# Refining a nanobody against a Sphingomonas GAF domain protein

The nanobody covers a largely helical surface of a GAF domain-containing protein from Sphingomonas, where small and hydrophobic side chains lie among charged ones. Every structure and binding effect described here was computed, not measured.

Target sequence: MSISFYSVASKPDNESDREKSIARTGILAEPHQEKFHSILDCVRGALHARAAAITIVYQDSTYLVSALGFDAGIYKRSSSLCAHTILSPDSLTVVPDTAADERFAGNPYVDTIEGIRFYIAAPLLDENGAALGALCAFDQKAREVVTEEDRAVLWELKIKAEAIVNSIRGDGEEIPKETLVAPTGVSEAER

Starting nanobody: QVQLVESGGGLVQPGGSLRLSCAASGITGRVLATGWYRQAPGKQRELVARSYGDLVEIYADSVKGRFTISRDNDKSTVYLQMNSLKPEDTAVYYCNIRLDDEETDDVEDSWGQGTQVTVSS

Modelled complex:
Amino acid sequence: MSISFYSVASKPDNESDREKSIARTGILAEPHQEKFHSILDCVRGALHARAAAITIVYQDSTYLVSALGFDAGIYKRSSSLCAHTILSPDSLTVVPDTAADERFAGNPYVDTIEGIRFYIAAPLLDENGAALGALCAFDQKAREVVTEEDRAVLWELKIKAEAIVNSIRGDGEEIPKETLVAPTGVSEAER
Amino acid sequence: QVQLVESGGGLVQPGGSLRLSCAASGITGRVLATGWYRQAPGKQRELVARSYGDLVEIYADSVKGRFTISRDNDKSTVYLQMNSLKPEDTAVYYCNIRLDDEETDDVEDSWGQGTQVTVSS
Repeated sequence: MSISFYSVASKPDNESDREKSIARTGILAEPHQEKFHSILDCVRGALHARAAAITIVYQDSTYLVSALGFDAGIYKRSSSLCAHTILSPDSLTVVPDTAADERFAGNPYVDTIEGIRFYIAAPLLDENGAALGALCAFDQKAREVVTEEDRAVLWELKIKAEAIVNSIRGDGEEIPKETLVAPTGVSEAER
Repeated sequence: QVQLVESGGGLVQPGGSLRLSCAASGITGRVLATGWYRQAPGKQRELVARSYGDLVEIYADSVKGRFTISRDNDKSTVYLQMNSLKPEDTAVYYCNIRLDDEETDDVEDSWGQGTQVTVSS
């Protein structure tokens, strides 16, 4: 047994269906950052969180296709917190303190100065119920409590985000890596 | 530096109405949420109404249907319309703005000084 300070998320049983659905949406084929900004602002306001993002978990990567308070871009799936969220398509992932959670304690994004200590996410579903990624919020300040109101607002906002994601149309072809979203322009403007 | 100034409070009879205003100045970032809280003597400050952009509004159960939060972005002003006022609505009402502050690079709350609302015959 290798000893890990954090849990690497497995792939869900429906991984092939997820990949086909992501291709159908076209969410990764071109920039879509601004479509989600009003939703991300609401998430940050509701959760009192520094950062919020729309993520898509695809192959070996987690794509932050839209983000505020954190750099959008391409991140490793093996260290992604959202890679866990897609494993539970029917529920929120609520982590008041990541350092106290077996899944995340010791994660490279947690176990660092000013790392992620609070994480909350709702899975983003396609029309068939497959979890493509997440609407998430996170902060370097842990929480003592996450209220039922916090959960309800996030769930409402995830429904709105799903509507946007599912309204985007691709051609259904696998997405070549060279055409994937490179959100450097937005991240640089926000810097 | 963000400054919030509430106005519109006062003494009103039960069943009456008041409209509170909150003028904001010195905003140095994105406004993520606006809200109204109240605090009666000897009690904790409690949420009255909160708005997250134009997408979600939340009201305390005790004021739902009677109070309405709104805003005028051109005037940087947040409002609370209070109808069918009851003696239990008596409190100091505080305006709150939650801001993504460019100077601190963090999400922070700003509070006004409060305005007294008294509902009494």

Residues are numbered sequentially along each chain, without an antibody scheme. Each step mutated the parent, meaning the best design so far.

## Step 1: D100→V

D100, in the binder's CDR3, packed against target R44 and formed a salt bridge with it. Grafting D100→V onto the parent improved its predicted grip, and the mutation was kept. Valine made no steady contact, but binder D105 took over the bridge and binder L55 reached target S38. Shedding a charge from this acidic loop may have let it settle more favorably.

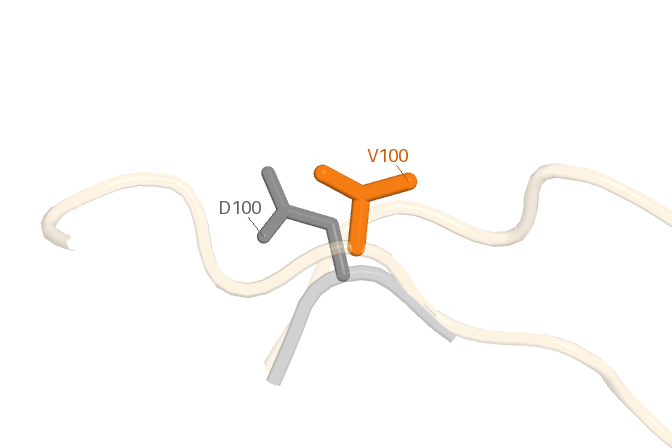
D100→V, with the old binder overlaid on the new pose, the old side chain gray and the new one orange; target residues, blue in close-ups, are too distant to appear here. The close-ups each come from a single predicted structure, whose polar contacts are dashed; a bond that most other predictions lack is treated as absent in the text.

## Step 2: R30→F/R98→N

Binder R30 (CDR1) formed a salt bridge with target D41, while R98 (CDR3) hydrogen-bonded to the backbone of target G45 and leaned on H48. On this pair, predicted binding suffered greatly, and the parent stayed. The mutant could not be placed reliably on the target. Losing two long, positive anchors is a plausible cause, though neither was tested alone.

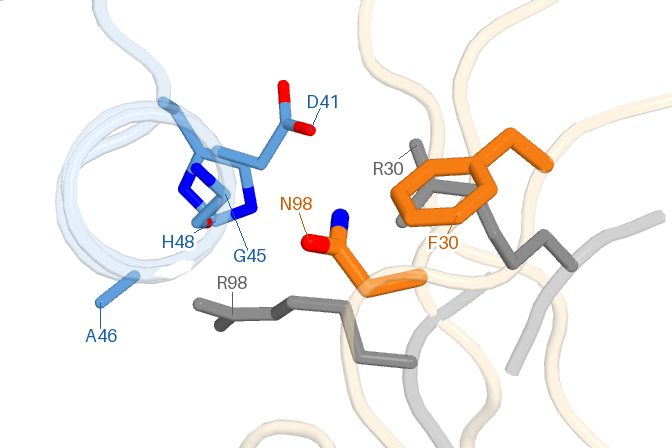
R30→F/R98→N with target D41, G45, A46 and H48.

## Step 3: Y52→V

Y52, in CDR2, lay against target C42, A46 and V153. Adding Y52→V was expected to make binding much weaker, so it was dropped. Valine retained C42 and V153 but lost A46, and was probably too short to fill the space between the helices.

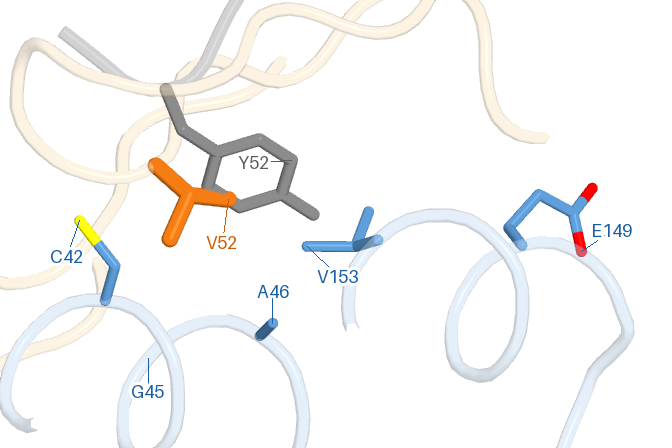
Y52→V with target C42, G45, A46, E149 and V153.

## Step 4: Y52→Q/V56→I

The same tyrosine was replaced along with CDR2's V56, which touched target E156 and L157. The pair probably left the nanobody binding about as tightly, and was not adopted. Glutamine packed on C42 and A46 and hydrogen-bonded to the A46 backbone, while isoleucine kept valine's partners. Reach may matter more than aromaticity at 52, although I56 could have offset a loss.

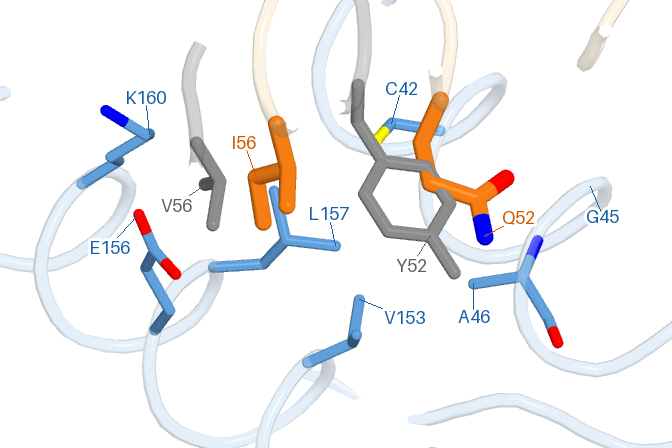
Y52→Q/V56→I with target C42, A46, V153, E156 and L157.

## Step 5: D105→N

CDR3's D105 now held the salt bridge to target R44. Introducing D105→N strengthened the modelled grip, giving a new parent. Asparagine hydrogen-bonded to R44 and packed on target R50 and G69, while binder D106 gained a salt bridge to that R50. A neutral amide likely kept the polar link while being easier to bury.

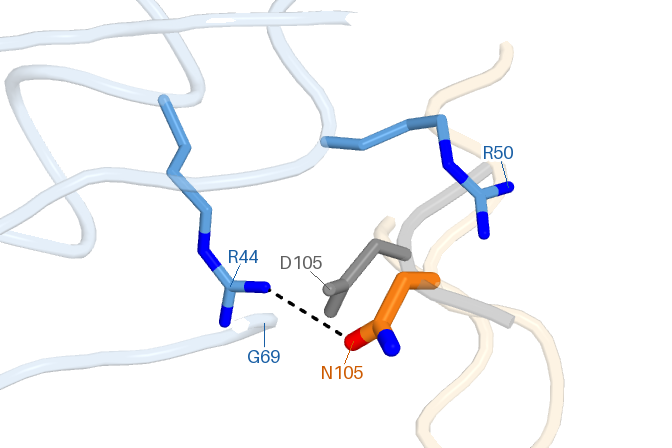
D105→N near target R44, R50 and G69, with the old binder overlaid on the new pose.

## Step 6: V107→I

V107, in CDR3, rested on target H48 and made a backbone hydrogen bond with it. With V107→I, computed binding was essentially unaffected, and valine stayed. Isoleucine touched R44, H48 and A49 but lacked the hydrogen bond, so gain and loss may have cancelled.

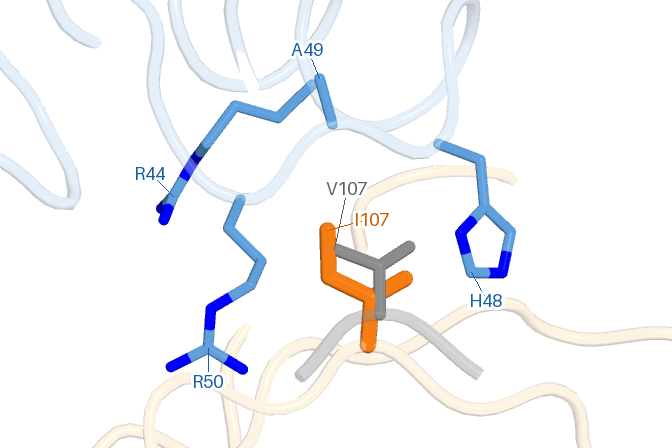
V107→I with target R44, H48, A49 and R50.

## Step 7: R30→K/E108→T

Binder R30 paired with target D41 but also sat near the positive target R44; CDR3's E108 only grazed H48. Adding R30→K/E108→T was predicted to tighten binding, and both were carried forward. Lysine kept the salt bridge without crowding R44, and threonine remained peripheral. Reduced repulsion could explain the gain, but so could removing another CDR3 acid.

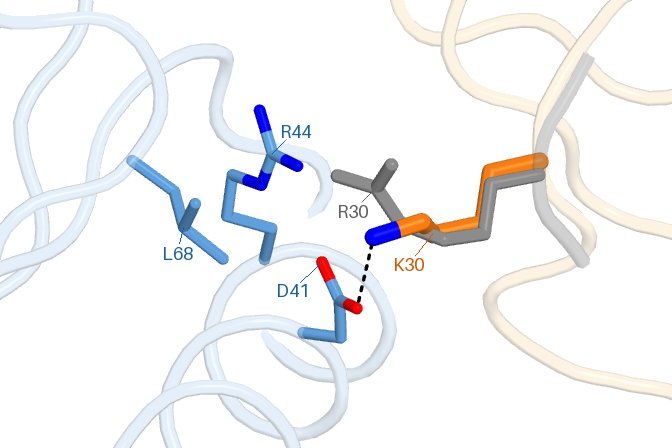
R30→K from this pair, with target D41, R44 and L68.

## Step 8: G53→R

G53, in CDR2, just brushed target C42. G53→R probably left the nanobody binding less tightly, and was discarded. Arginine bridged to D41 and packed on C42, and new contacts formed with target E149. However, binder K30 and L32 lost their packing on D41, and L32 also left R44, suggesting that the bulky newcomer displaced CDR1.

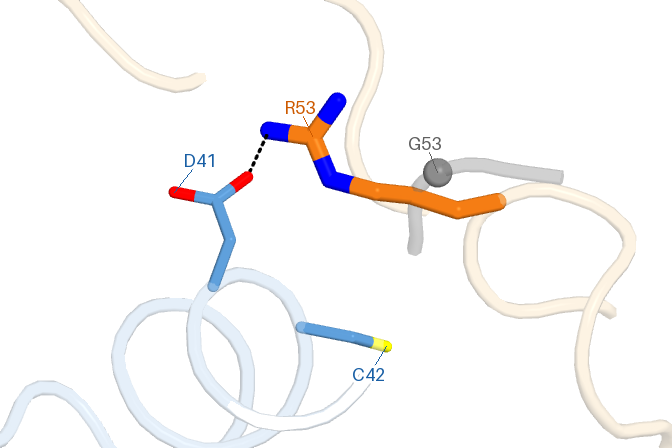
G53→R with target D41 and C42.

## Step 9: G53→V/V100→E

Binder G53 was mutated again, together with V100, which in this parent rested on target R44. Grafting in the pair greatly loosened the predicted grip, so neither was kept. V53 packed on D41 and C42; E100 bridged to R44 but approached the like-charged D41. Binder I58 lost target E149, and N105 lost G69. Crowding at 53 and repulsion at 100 may both have contributed.

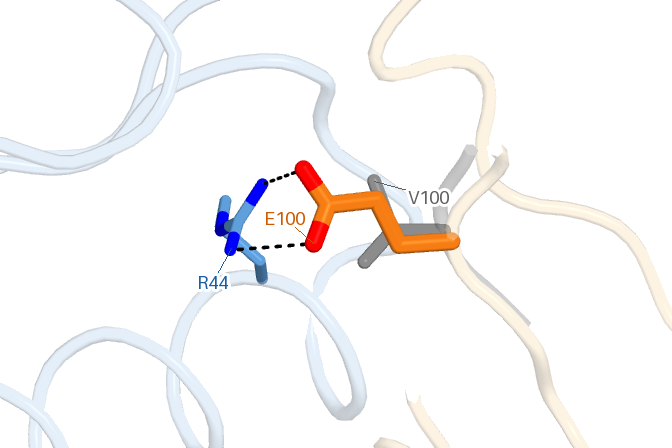
V100→E from this pair, with target R44.

## Step 10: A33→L

A33, in CDR1, had no lasting contact with the target. As for A33→L, modelled binding was about the same, and the parent was retained. Leucine reached target G45 while binder Y52 lost it, apparently trading one contact for another.

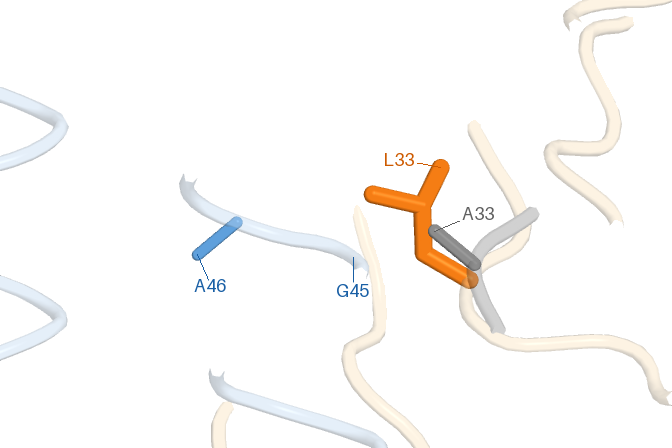
A33→L with target G45 and A46.

## Step 11: L32→I

CDR1's L32 spanned target D41, R44 and G45. Adding L32→I was expected to weaken binding sharply, and it was rejected. Isoleucine touched only G45, and binder K30, Y52 and L55 each lost some packing, despite new polar contacts with target E149. Branching nearer the backbone probably fitted this helix face poorly.

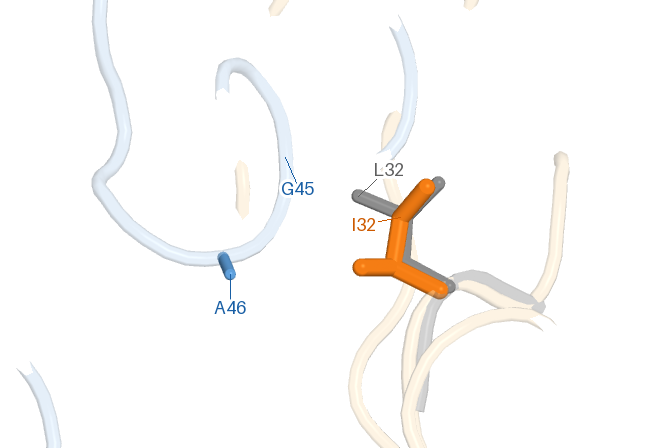
L32→I near target G45 and A46, with the old binder overlaid on the new pose.

## Step 12: Y52→V

This mutation returned in the current parent, where binder Y52 covered target C42, G45, A46 and V153. It likely left the nanobody binding less tightly, so tyrosine stayed. This time valine kept A46 but lost V153, while binder L55 lost L157 and V100 lost R44. Both attempts suggest that valine cannot span the two helices fully.

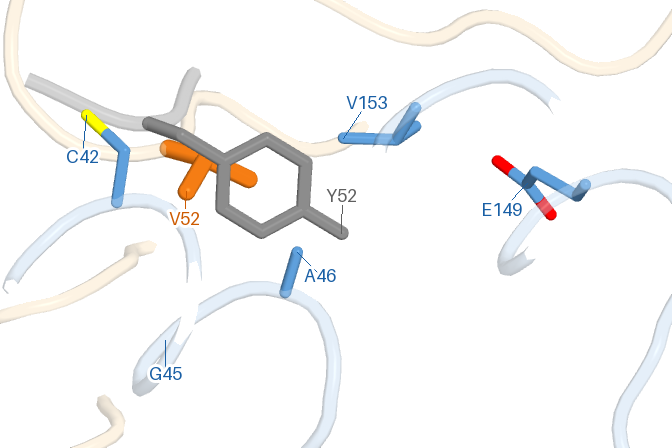
Y52→V with target C42, G45, A46, E149 and V153.

## Step 13: I58→Y/E103→R

CDR2's I58 touched target E149, whereas CDR3's E103 had no steady partner. Grafting on I58→Y/E103→R improved the computed grip, and this became the parent. Tyrosine covered both E149 and V153. Around E149, binder L47 added packing, binder R50 a salt bridge and Y52 a hydrogen bond. The ring may have organized this cluster, though R103, still without a steady partner, could have helped through its charge.

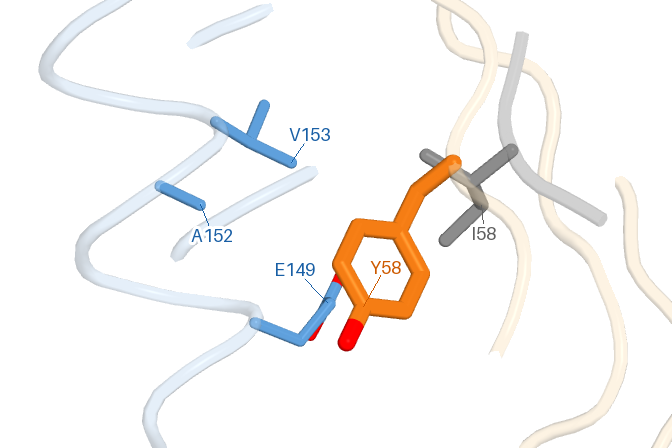
I58→Y from this pair, with target E149, A152 and V153.

## Step 14: V56→L/Y58→V

Binder V56 lay on target V153, E156 and L157, and Y58 on E149 and V153. With both mutated, predicted binding suffered, and the pair was dropped. Leucine kept only V153, valine scarcely reached the target, and the cluster around E149 dissolved. Both mutations thinned the cover over this helix, so either could be responsible.

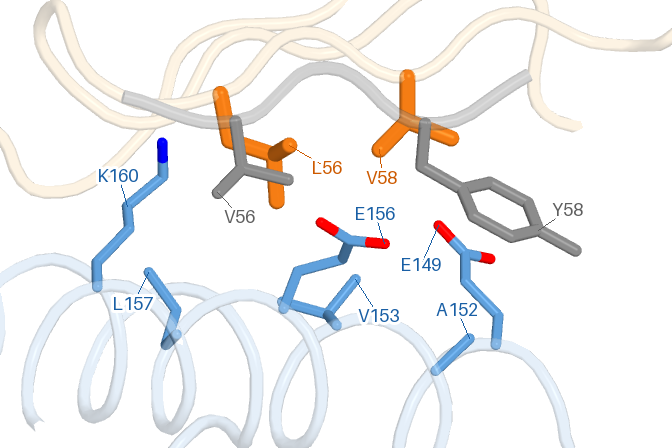
V56→L/Y58→V with target E149, V153, E156 and L157.

## Step 15: N105→T/T108→L

Binder N105 engaged target R44, R50 and G69, while T108 skimmed H48. Adding N105→T/T108→L was predicted to make binding far weaker, and the parent stood. Threonine kept just a hydrogen bond to target R50, leucine stayed marginal, and binder R50 and Y52 lost their bonds to E149. The shorter side chain at 105 is the likelier cause, but was not isolated.

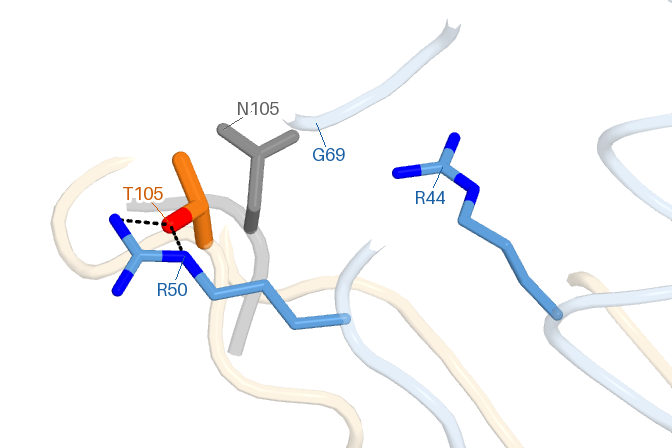
N105→T from this pair, with target R44, R50 and G69.

## Step 16: T104→G

T104, in CDR3, made a backbone hydrogen bond with target R50. T104→G probably left the nanobody binding much less tightly, and was not kept. The backbone bond switched to target R44, and binder N105 lost both its R44 bond and its G69 contact. Glycine's flexibility may have let the loop slip.

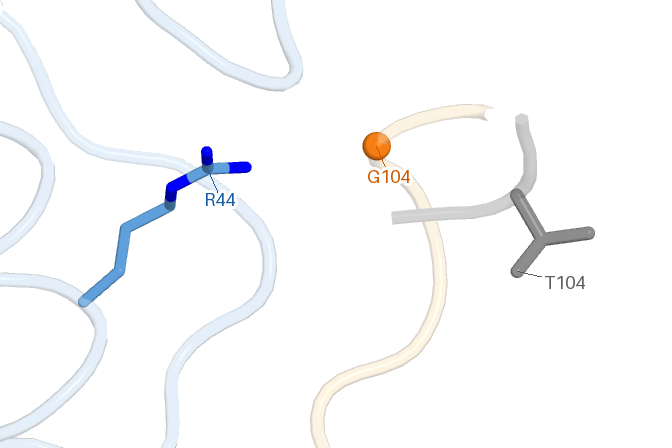
T104→G near target R44, with the old binder overlaid on the new pose.

## Step 17: L32→P

Binder L32 still lay across target D41, R44 and G45. Introducing L32→P loosened the modelled grip, so leucine remained. Proline kept D41 and G45 but missed R44, and binder L55 lost S38. Like isoleucine, it seemed to lack leucine's reach.

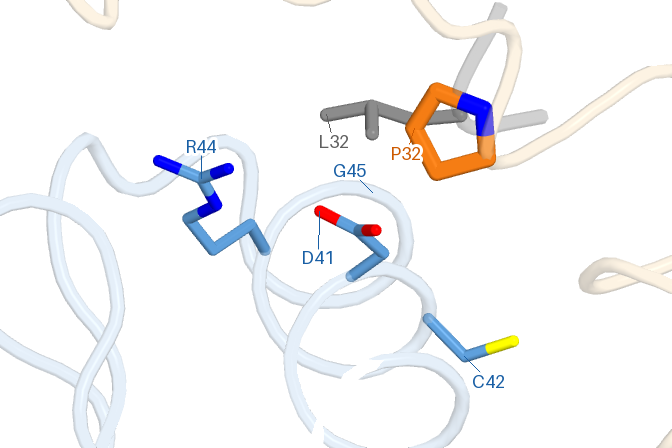
L32→P with target D41, C42, R44 and G45.

## What this target wants from a binder

The best design came from step 13 and carried R30→K, I58→Y, D100→V, E103→R, D105→N and E108→T. It was predicted to bind far better than the starting nanobody, with a confidently modelled interface.

Final nanobody: QVQLVESGGGLVQPGGSLRLSCAASGITGKVLATGWYRQAPGKQRELVARSYGDLVEYYADSVKGRFTISRDNDKSTVYLQMNSLKPEDTAVYYCNIRLVDERTNDVTDSWGQGTQVTVSS

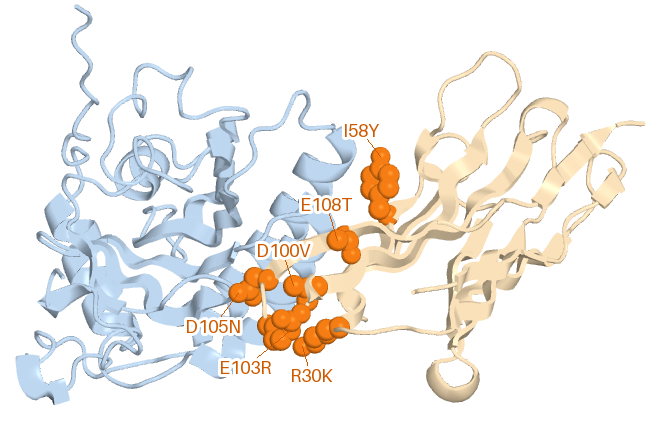
The final complex, with the target pale blue, the binder pale orange and the mutated side chains as orange spheres.

Along the target helix bearing D41 and G45, the predictions favor a positive residue at binder position 30, leucine at 32 and glycine at 53. R98, which was never mutated alone, bonds to the G45 backbone.

Between the helices and around target E149, they favor a long side chain at binder 52, preferably tyrosine or possibly glutamine. The best design supports it with hydrophobic L55 and V56, an aromatic ring at 58 and a salt bridge from binder R50.

Facing target R44 and R50, they favor a less acidic CDR3, with valine at 100, threonine at 104 and asparagine at 105, while D106 keeps a salt bridge.

They argue against valine at 52, isoleucine or proline at 32, bulk at 53, an acid at 100 and glycine at 104. New salt bridges were no guarantee of better predicted binding, particularly when existing packing was lost.